Interviewer: What is the target?

Designer: A protein-tyrosine-phosphatase from a Planctomycetota bacterium. Its site combines the C-terminal helix with neighbouring strands and loops, offering hydrophobic side chains bordered by charges.

Interviewer: The target sequence is: MLIAAVCTGNTCRSPMLERLLHRALNERGLVDFSVVSAGVAASDGDPASAHAITCMSDYGIDLSDHRSRHISHLDLPRVQLFITMSDRHAALLRSLGVDAERIVVAGEEEGIPDPFGGAIDDYKGAAQSLAQVAEDFAAAAEARKHSH

The starting minibinder, 66 residues long, is: QKEKEKEAKEFFALLKYLYKQNKRNGKPSPFLYSYKYNIAKSFKLSKTLFLILLYFVKIDIDEDDQ

Folding the sequences together gives this model.
């Protein structure tokens, strides 16, 4: 099952979720999932932001080799589920022909706040919220695996 | 942790049952979403966990109809 994490630039929130989700699934032996990330307004080939790299190192994740991708490089019909950071990202995906039922907006209420341009603590807050999203996904996948 | 996984497993089973009943009765998905979300809140499940569980229920049951 192919899962795509989607934010604006693919340098902050979606690369963090991609790696956090990959680890959460891998730690549980949930090997049937592949995770990618992209940005609705991304340039291609940019590194993750320095604060995102710093935050992920606190989780034991090396994000320094991440390179951003524009959403247009994804084969949208092949992606089983999109996890977006805001309603705006979800609305853009729908305008590209993605079924609303294949889109989950992460987090409570209004999604995951954009840390871009903020301090390290804004990135730590986003990383903590995204780690919870990754654990929620893994818990759901585990529940599905153990159903009859 | 493990407690969250146990709650998700119990809720997933309930959600599958309710989805099958509504599909059999021809009731539309948006009405059932609001009802199921209220049940998820009483299980103290996060919105994200609920939406992912609902997605998995839909794909599993709709595939079984193929």
């Amino acid at each position: 099952m192919l899962i795509a994490a989607v934010c604006t630039g693919n340098t902050c929130r979606s690369p963090m979720l991609e790696r956090l989700l990959h680890r959460a699934l891998n730690e549980r032996g949930l090997v049937d999932f592949s995770v990618v990330s992209a940005g609705v307004a991304a340039s291609d080939g940019d590194p993750a932001s320095a604060h995102a790299i710093t935050c992920m190192s606190d989780y034991g994740i090396d994000l320094s080799d991440h390179r951003s991708r524009h959403i247009s490089h994804l084969d949208l019909p092949r992606v089983q589920l999109f996890i977006t950071m805001s309603d705006r990202h979800a609305a853009l995906l729908r305008s590209l022909g993605v079924d609303a039922e294949r889109i989950v907006v992460a987090g409570e209420e209004e999604g995951i706040p954009d840390p871009f341009g903020g301090a390290i603590d804004d990135y730590k807050g986003a990383a903590q919220s995204l780690a919870q999203v990754a654990e929620d996904f893994a818990a759901a996948a585990e529940a599905r695996k153990h159903s009859h | 942790q493990k407690e969250k996984e146990k709650e998700a497993k119990e809720f997933f089973a309930l959600l599958k049952y309710l989805y099958k009943q509504n599909k059999r009765n021809g009731k539309p998905s948006p009405f059932l979403y609001s009802y199921k979300y209220n049940i998820a809140k009483s299980f103290k499940l996060s919105k994200t966990l609920f939406l992912i569980l609902l997605y998995f229920v839909k794909i599993d049951i709709d595939e079984d109809d193929q």

How does it sit?

Designer: Its first and third helices lie against the site. All structures and binding effects here are computed, so they are plausible estimates rather than measurements.

Interviewer: Each round substitutes residues in the parent sequence, the best binder so far. Can Lys9Leu + Phe12Asn + Lys47Ile out-bind it?

Designer: No, it is predicted to fall short. In the parent, Lys9 and Phe12 rest on the target's helix around Ala143, and Lys47's backbone hydrogen-bonds to target Glu108. The variant has no reliable placement; losing the aromatic ring may contribute.

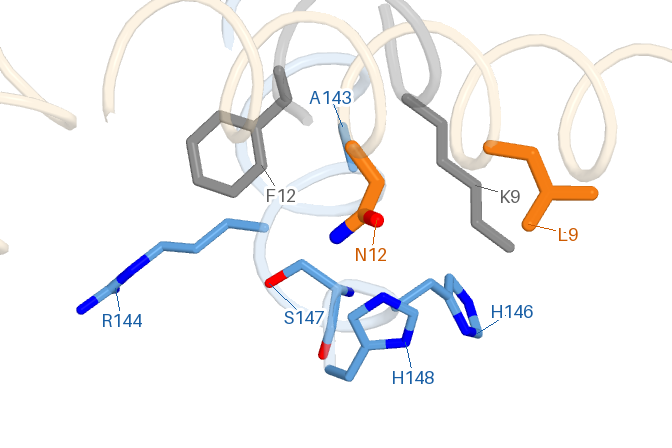
Phe12Asn and Lys9Leu overlaid on the parent's pose near target Ala143, Arg144 and His146, with old side chains gray, new ones orange and target residues blue. The close-ups each come from a single predicted structure, whose polar contacts are dashed; only those that persist from model to model count as bonds in the text.

Interviewer: Would Leu49Phe + Leu53Ile + Ile59Phe strengthen binding?

Designer: No, predicted binding weakens, and the pose becomes uncertain. Both leucines cover target Ala140, while Ile59 only grazes the target. Reshaping side chains against that small alanine may spoil a close fit.

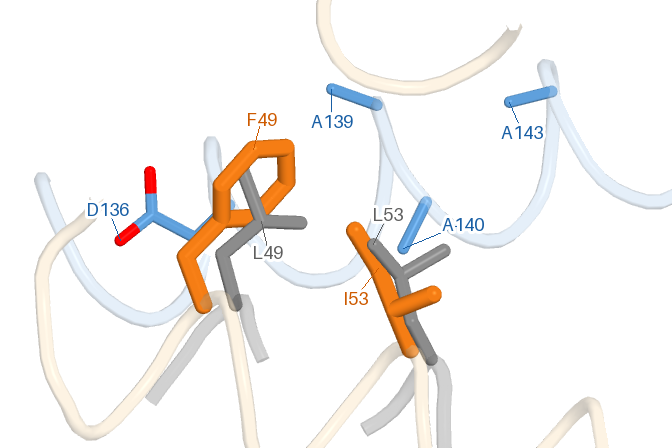
Leu49Phe and Leu53Ile beside target Asp136 and Ala140.

Interviewer: Is Lys47Leu + Ile52Tyr better, worse or a tie?

Designer: Far worse, by prediction, with no dependable pose. Ile52 lies against target Phe137 and Ala140, where burying a hydroxyl could be costly, though the effect of Lys47Leu cannot be separated.

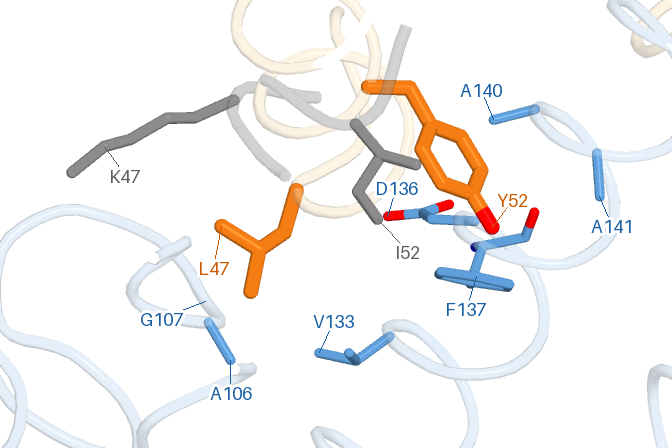
Ile52Tyr and Lys47Leu overlaid on the parent's pose near target Gly107, Phe137 and Ala140.

Interviewer: Characterise the outcome of Lys47Glu + Tyr55Ile + Phe56Tyr.

Designer: Severely impaired binding is predicted, and placement is unclear. Tyr55 covers target Met1 and Leu81, and Phe56 nestles among Met1, Phe33 and Phe137. Removing one ring and making the other polar could disrupt both fits, while Glu47 might repel target Glu108.

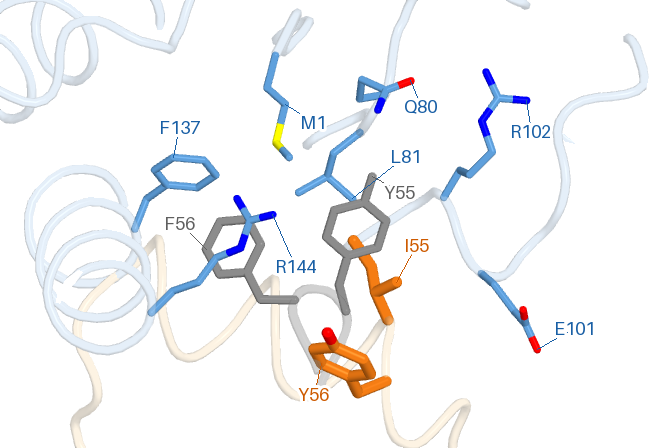
Phe56Tyr and Tyr55Ile overlaid on the parent's pose near target Met1, Leu81 and Phe137.

Interviewer: What happens with Ser29Asn + Lys58His?

Designer: Predicted binding is roughly unchanged. Position 29 has no lasting contact either way. His58 gives up lysine's salt bridge to target Glu101, suggesting that this pairing contributes little.

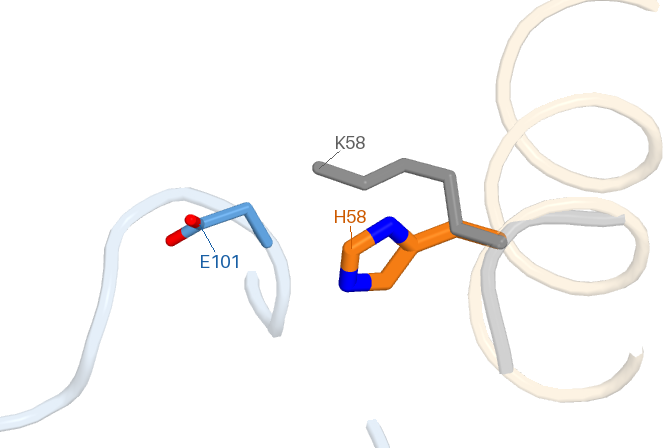
Lys58His near target Glu101.

Interviewer: Evaluate the effect of Phe12Trp + Leu51Phe + Asp60Gln on affinity.

Designer: Predicted affinity decreases, and no clear pose emerges. Larger rings replace side chains touching target Ala143 and Val104, and glutamine cannot reproduce Asp60's salt bridge to target Arg144. Either crowding or lost charge could matter.

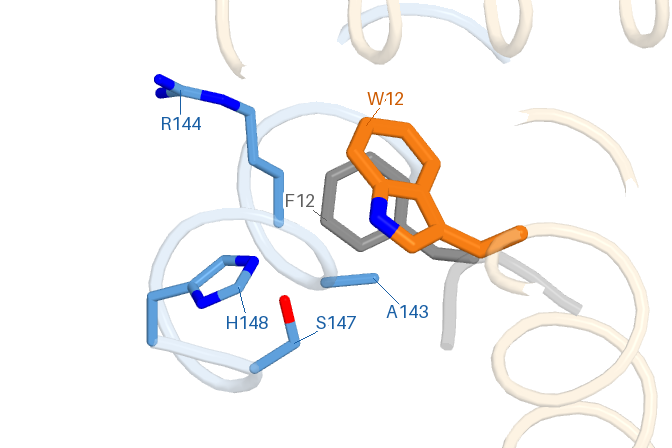
Phe12Trp beside target Ala143, Arg144 and Ser147.

Interviewer: Can Glu5Lys + Lys58Arg beat the parent?

Designer: No, they tie in the prediction. Position 5 trades its salt bridge to target Arg28 for contact with His146. Arg58 keeps the bridge to target Glu101 and adds a hydrogen bond to its backbone, without net benefit.

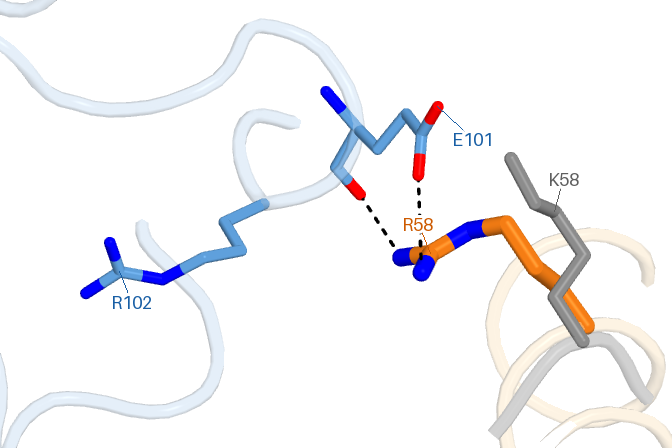
Lys58Arg beside target Glu101 and Arg102.

Interviewer: Would the binder hold more tightly with Lys4Arg + Phe12Tyr + Ser29Asp?

Designer: No, binding is expected to stay about the same. Arg4 preserves the salt bridge to target Asp136, and Tyr12 still leans on Arg144 and Ser147, though no longer Ala143. Asp29 approaches the like-charged target Glu101 without an evident overall penalty.

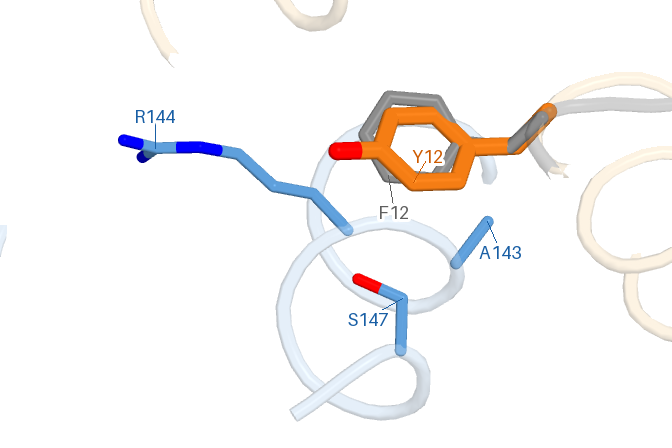
Phe12Tyr beside target Ala143, Arg144 and Ser147.

Interviewer: How would you tag Phe12Ile + Leu49Tyr + Phe56Tyr?

Designer: Much worse, as modelled, with no settled pose. Position 12 loses its ring, and 49 gains bulk against target Ala140. Phe56Tyr accompanies another large drop, hinting that its hydrophobic pocket dislikes a hydroxyl, though it is never changed alone.

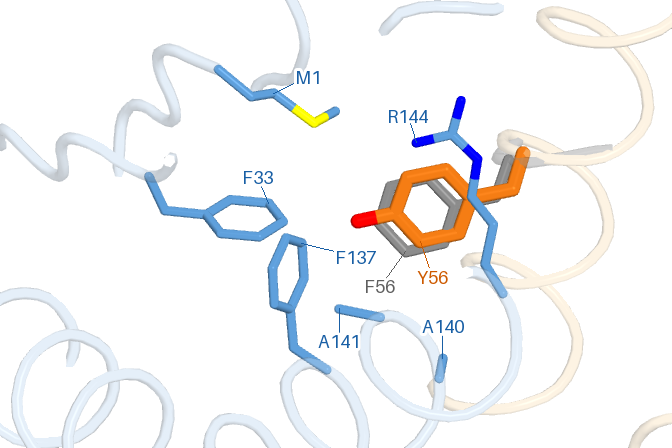
Phe56Tyr among target Met1, Phe33, Phe137 and Arg144.

Interviewer: Describe the outcome of Ala8Leu + Leu49Arg + Tyr55His.

Designer: Impaired binding is predicted, without a trustworthy pose. Ala8 only brushes target Ala139 and Ala143, so leucine might crowd them. The other substitutions bring more polar groups toward target Ala140 and Leu81.

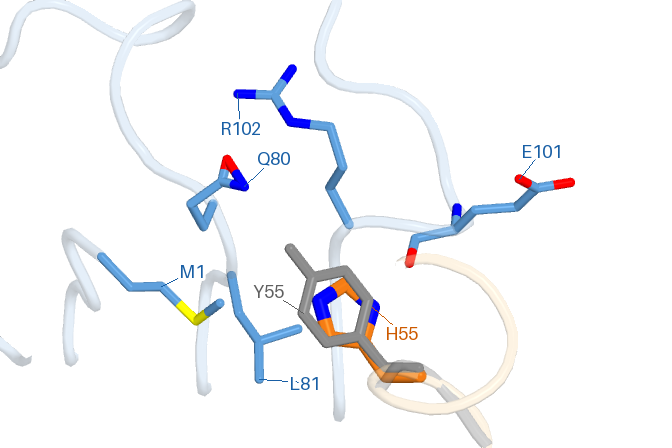
Tyr55His near target Met1, Gln80 and Leu81.

Interviewer: What if we go with Ala13Glu + Lys23Arg + Tyr55Phe?

Designer: Predicted binding improves, making this the parent sequence. Phe55 loses the hydrogen bond to target Gln80's backbone but packs against Met1, Gln80 and Leu81, so the ring apparently matters more than the hydroxyl. Glu13 and binder Lys16 gain hydrogen bonds to target Ser147, while position 23 stays off the interface. Credit cannot be divided among the substitutions.

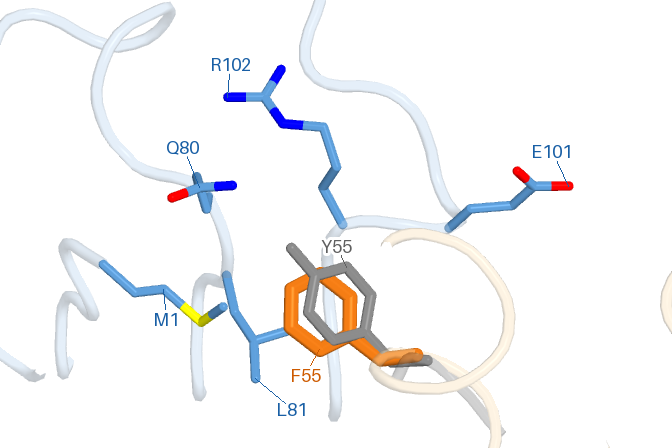
Tyr55Phe beside target Met1, Gln80 and Leu81.

Interviewer: How does Glu5Asp + Lys47Arg + Ile52Trp affect affinity?

Designer: Computed affinity decreases. Trp52 reaches beyond isoleucine's footprint to target Leu81, Ile83 and Val104, and Arg47 adds a hydrogen bond to Gly107's backbone. However, the shorter Asp5 loses target Arg28, and binder Lys16 loses Ser147. Added contacts need not mean a better fit.

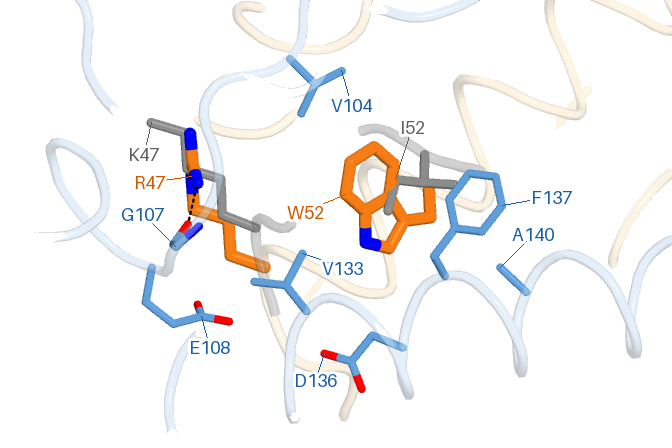
Ile52Trp and Lys47Arg near target Val104, Gly107, Glu108 and Phe137.

Interviewer: Can Phe12Tyr + Lys36Ser + Ile52Phe outdo the parent?

Designer: Yes, it is predicted to, and it becomes the parent. Phe52 leaves target Ala140 and spreads across Leu81, Ile83, Val104, Val133 and Phe137, a hydrophobic patch suited to a nonpolar ring. It is the likeliest contributor, since position 36 makes no stable contact and Tyr12 behaves as it does in the earlier tie.

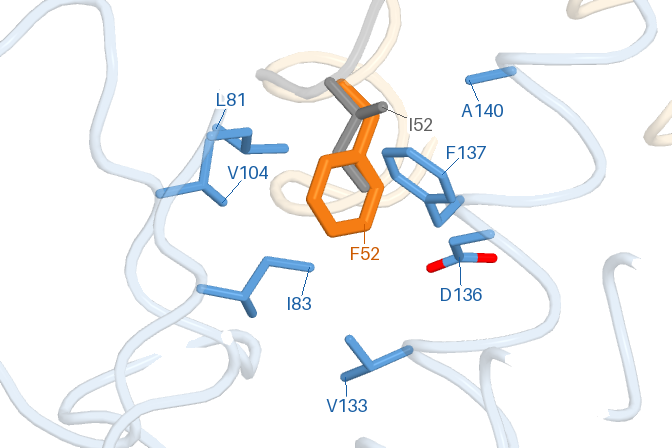
Ile52Phe among target Leu81, Ile83, Val104, Val133 and Phe137.

Interviewer: If the binder carried Lys9Glu + Phe52Asn + Asp60Glu, would binding get stronger?

Designer: No, it would weaken sharply, according to the prediction. Small, polar Asn52 retains only target Phe137 from the ring's broad patch, and Glu60 loses the salt bridge to Arg144. Glu9's new hydrogen bond to target His146 evidently cannot compensate.

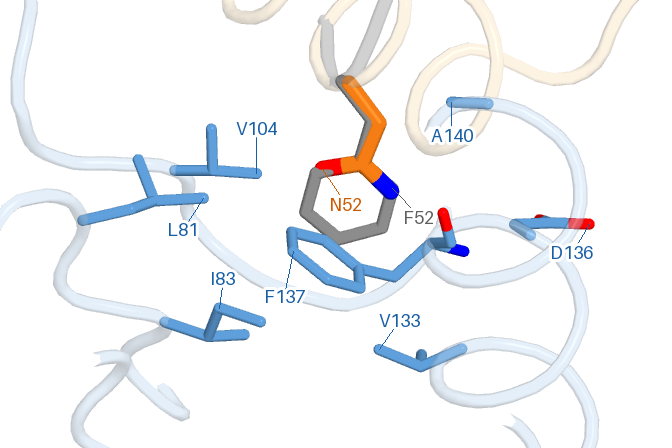
Phe52Asn near target Leu81, Ile83, Val104 and Phe137.

Interviewer: Better, worse or a tie for Tyr35Phe + Leu51Glu?

Designer: Better, as predicted, so both carry into the parent sequence. Glu51 rests against target Val104 as leucine does, and neither residue at 35 engages the target. The contacts do not explain this gain.

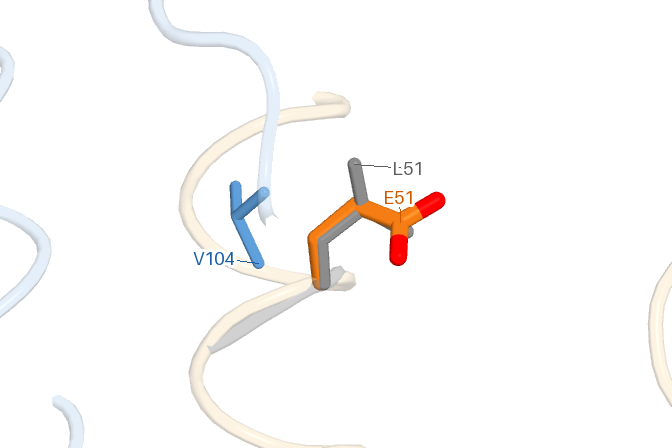
Leu51Glu beside target Val104.

Interviewer: Characterise binding with Glu51Gly + Leu53Asn + Phe55Arg.

Designer: Greatly impaired in the prediction, with the pose unresolved. The substitutions remove side chains covering target Val104, Ala140 and Leu81. Glycine may also destabilise the binder's third helix.

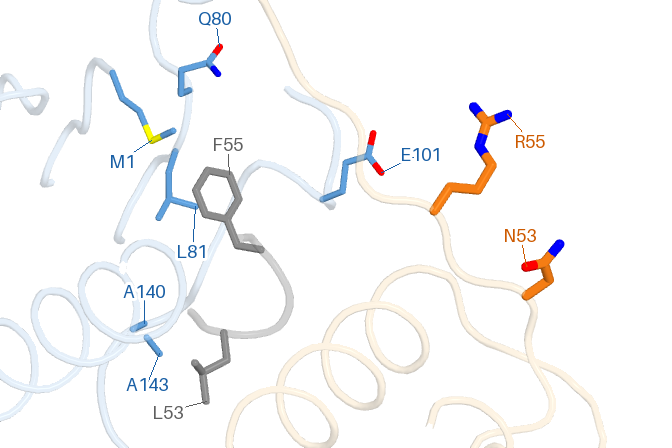
Phe55Arg and Leu53Asn overlaid on the parent's pose near target Met1, Leu81 and Ala140.

Interviewer: What happens to binding with Glu13Arg + Leu49Arg + Phe55Gln?

Designer: It is predicted to get weaker. Arg13 still hydrogen-bonds to target Ser147, now through that residue's backbone. Arg49 bridges to target Asp136 but leaves Ala140, and Gln55 leaves Met1, hydrogen-bonding to Glu101's backbone. Binder Lys4 and Glu5 lose their salt bridges. The new polar contacts seem a poor exchange.

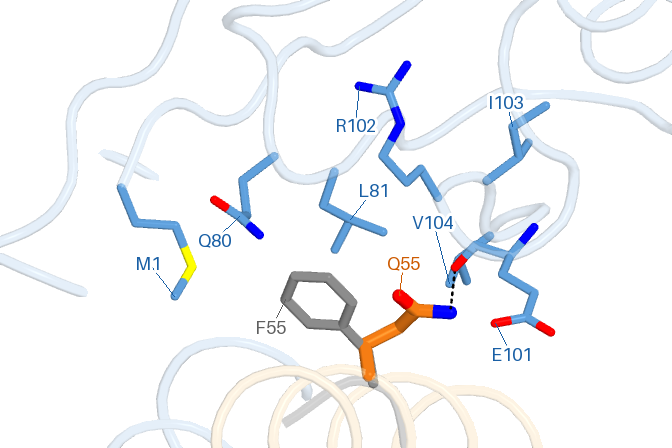
Phe55Gln near target Met1, Leu81, Glu101 and Val104.

Interviewer: Evaluate Lys9His + Glu13His + Lys47Arg.

Designer: Modelled affinity decreases. His9 and Arg47 gain hydrogen bonds to the target's backbone, at Ala143 and at Val105 and Gly107 respectively. His13 touches target Ser147 but lacks glutamate's hydrogen bond, which may contribute to the decline.

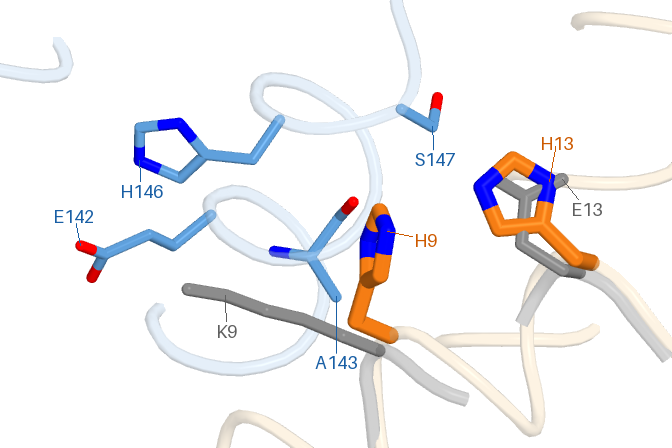
Lys9His and Glu13His near target Ala143, His146 and Ser147.

Interviewer: Can Gln1Trp + Thr48Asn + Glu63Leu out-bind the parent?

Designer: No, its predicted binding falls short. Trp1 gains packing around target Arg28, but Leu63 forfeits a salt bridge to Arg144. Asn48 hydrogen-bonds to the target's backbone yet loses threonine's contacts with Glu108 and Val133, perhaps because it lacks the same polar and nonpolar combination.

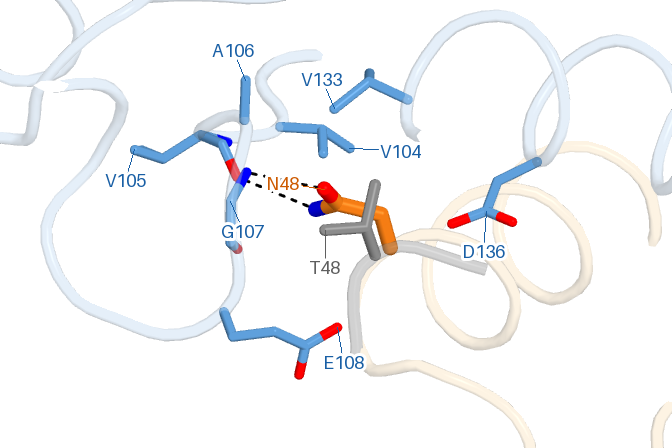
Thr48Asn near target Val105, Gly107, Glu108 and Val133.

Interviewer: Which design is best overall?

Designer: The one from round 15, carrying Phe12Tyr + Ala13Glu + Lys23Arg + Tyr35Phe + Lys36Ser + Leu51Glu + Ile52Phe + Tyr55Phe. It is predicted to bind far better than the start, with a confidently modelled interface.

Its sequence is: QKEKEKEAKEFYELLKYLYKQNRRNGKPSPFLYSFSYNIAKSFKLSKTLFEFLLFFVKIDIDEDDQ

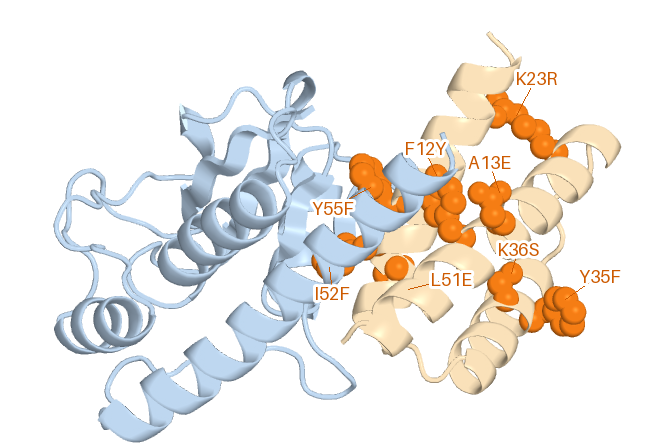
The final complex, with the target pale blue, the binder pale orange and side chains that differ from the start as orange spheres.

Interviewer: What does this target want from a binder?

Designer: The predictions favor a nonpolar core on the binder's third helix: phenylalanines at 52, 55 and 56 over the target's Met1, Leu81 and Phe137 region, and leucines at 49 and 53 against Ala140. On the first helix, position 12 accepts phenylalanine or tyrosine.

Around that core, they favor binder Thr48 by target Gly107 and Glu108, Glu13 by Ser147, and Asp60 and Glu63 facing Arg144. Binder position 51 accommodates glutamate, while 4 and 58 appear more forgiving.

Since substitutions come in groups, individual preferences remain inferences. The pattern argues against polar or charged groups in the core, extra bulk at 49, and trading hydrophobic packing for additional hydrogen bonds.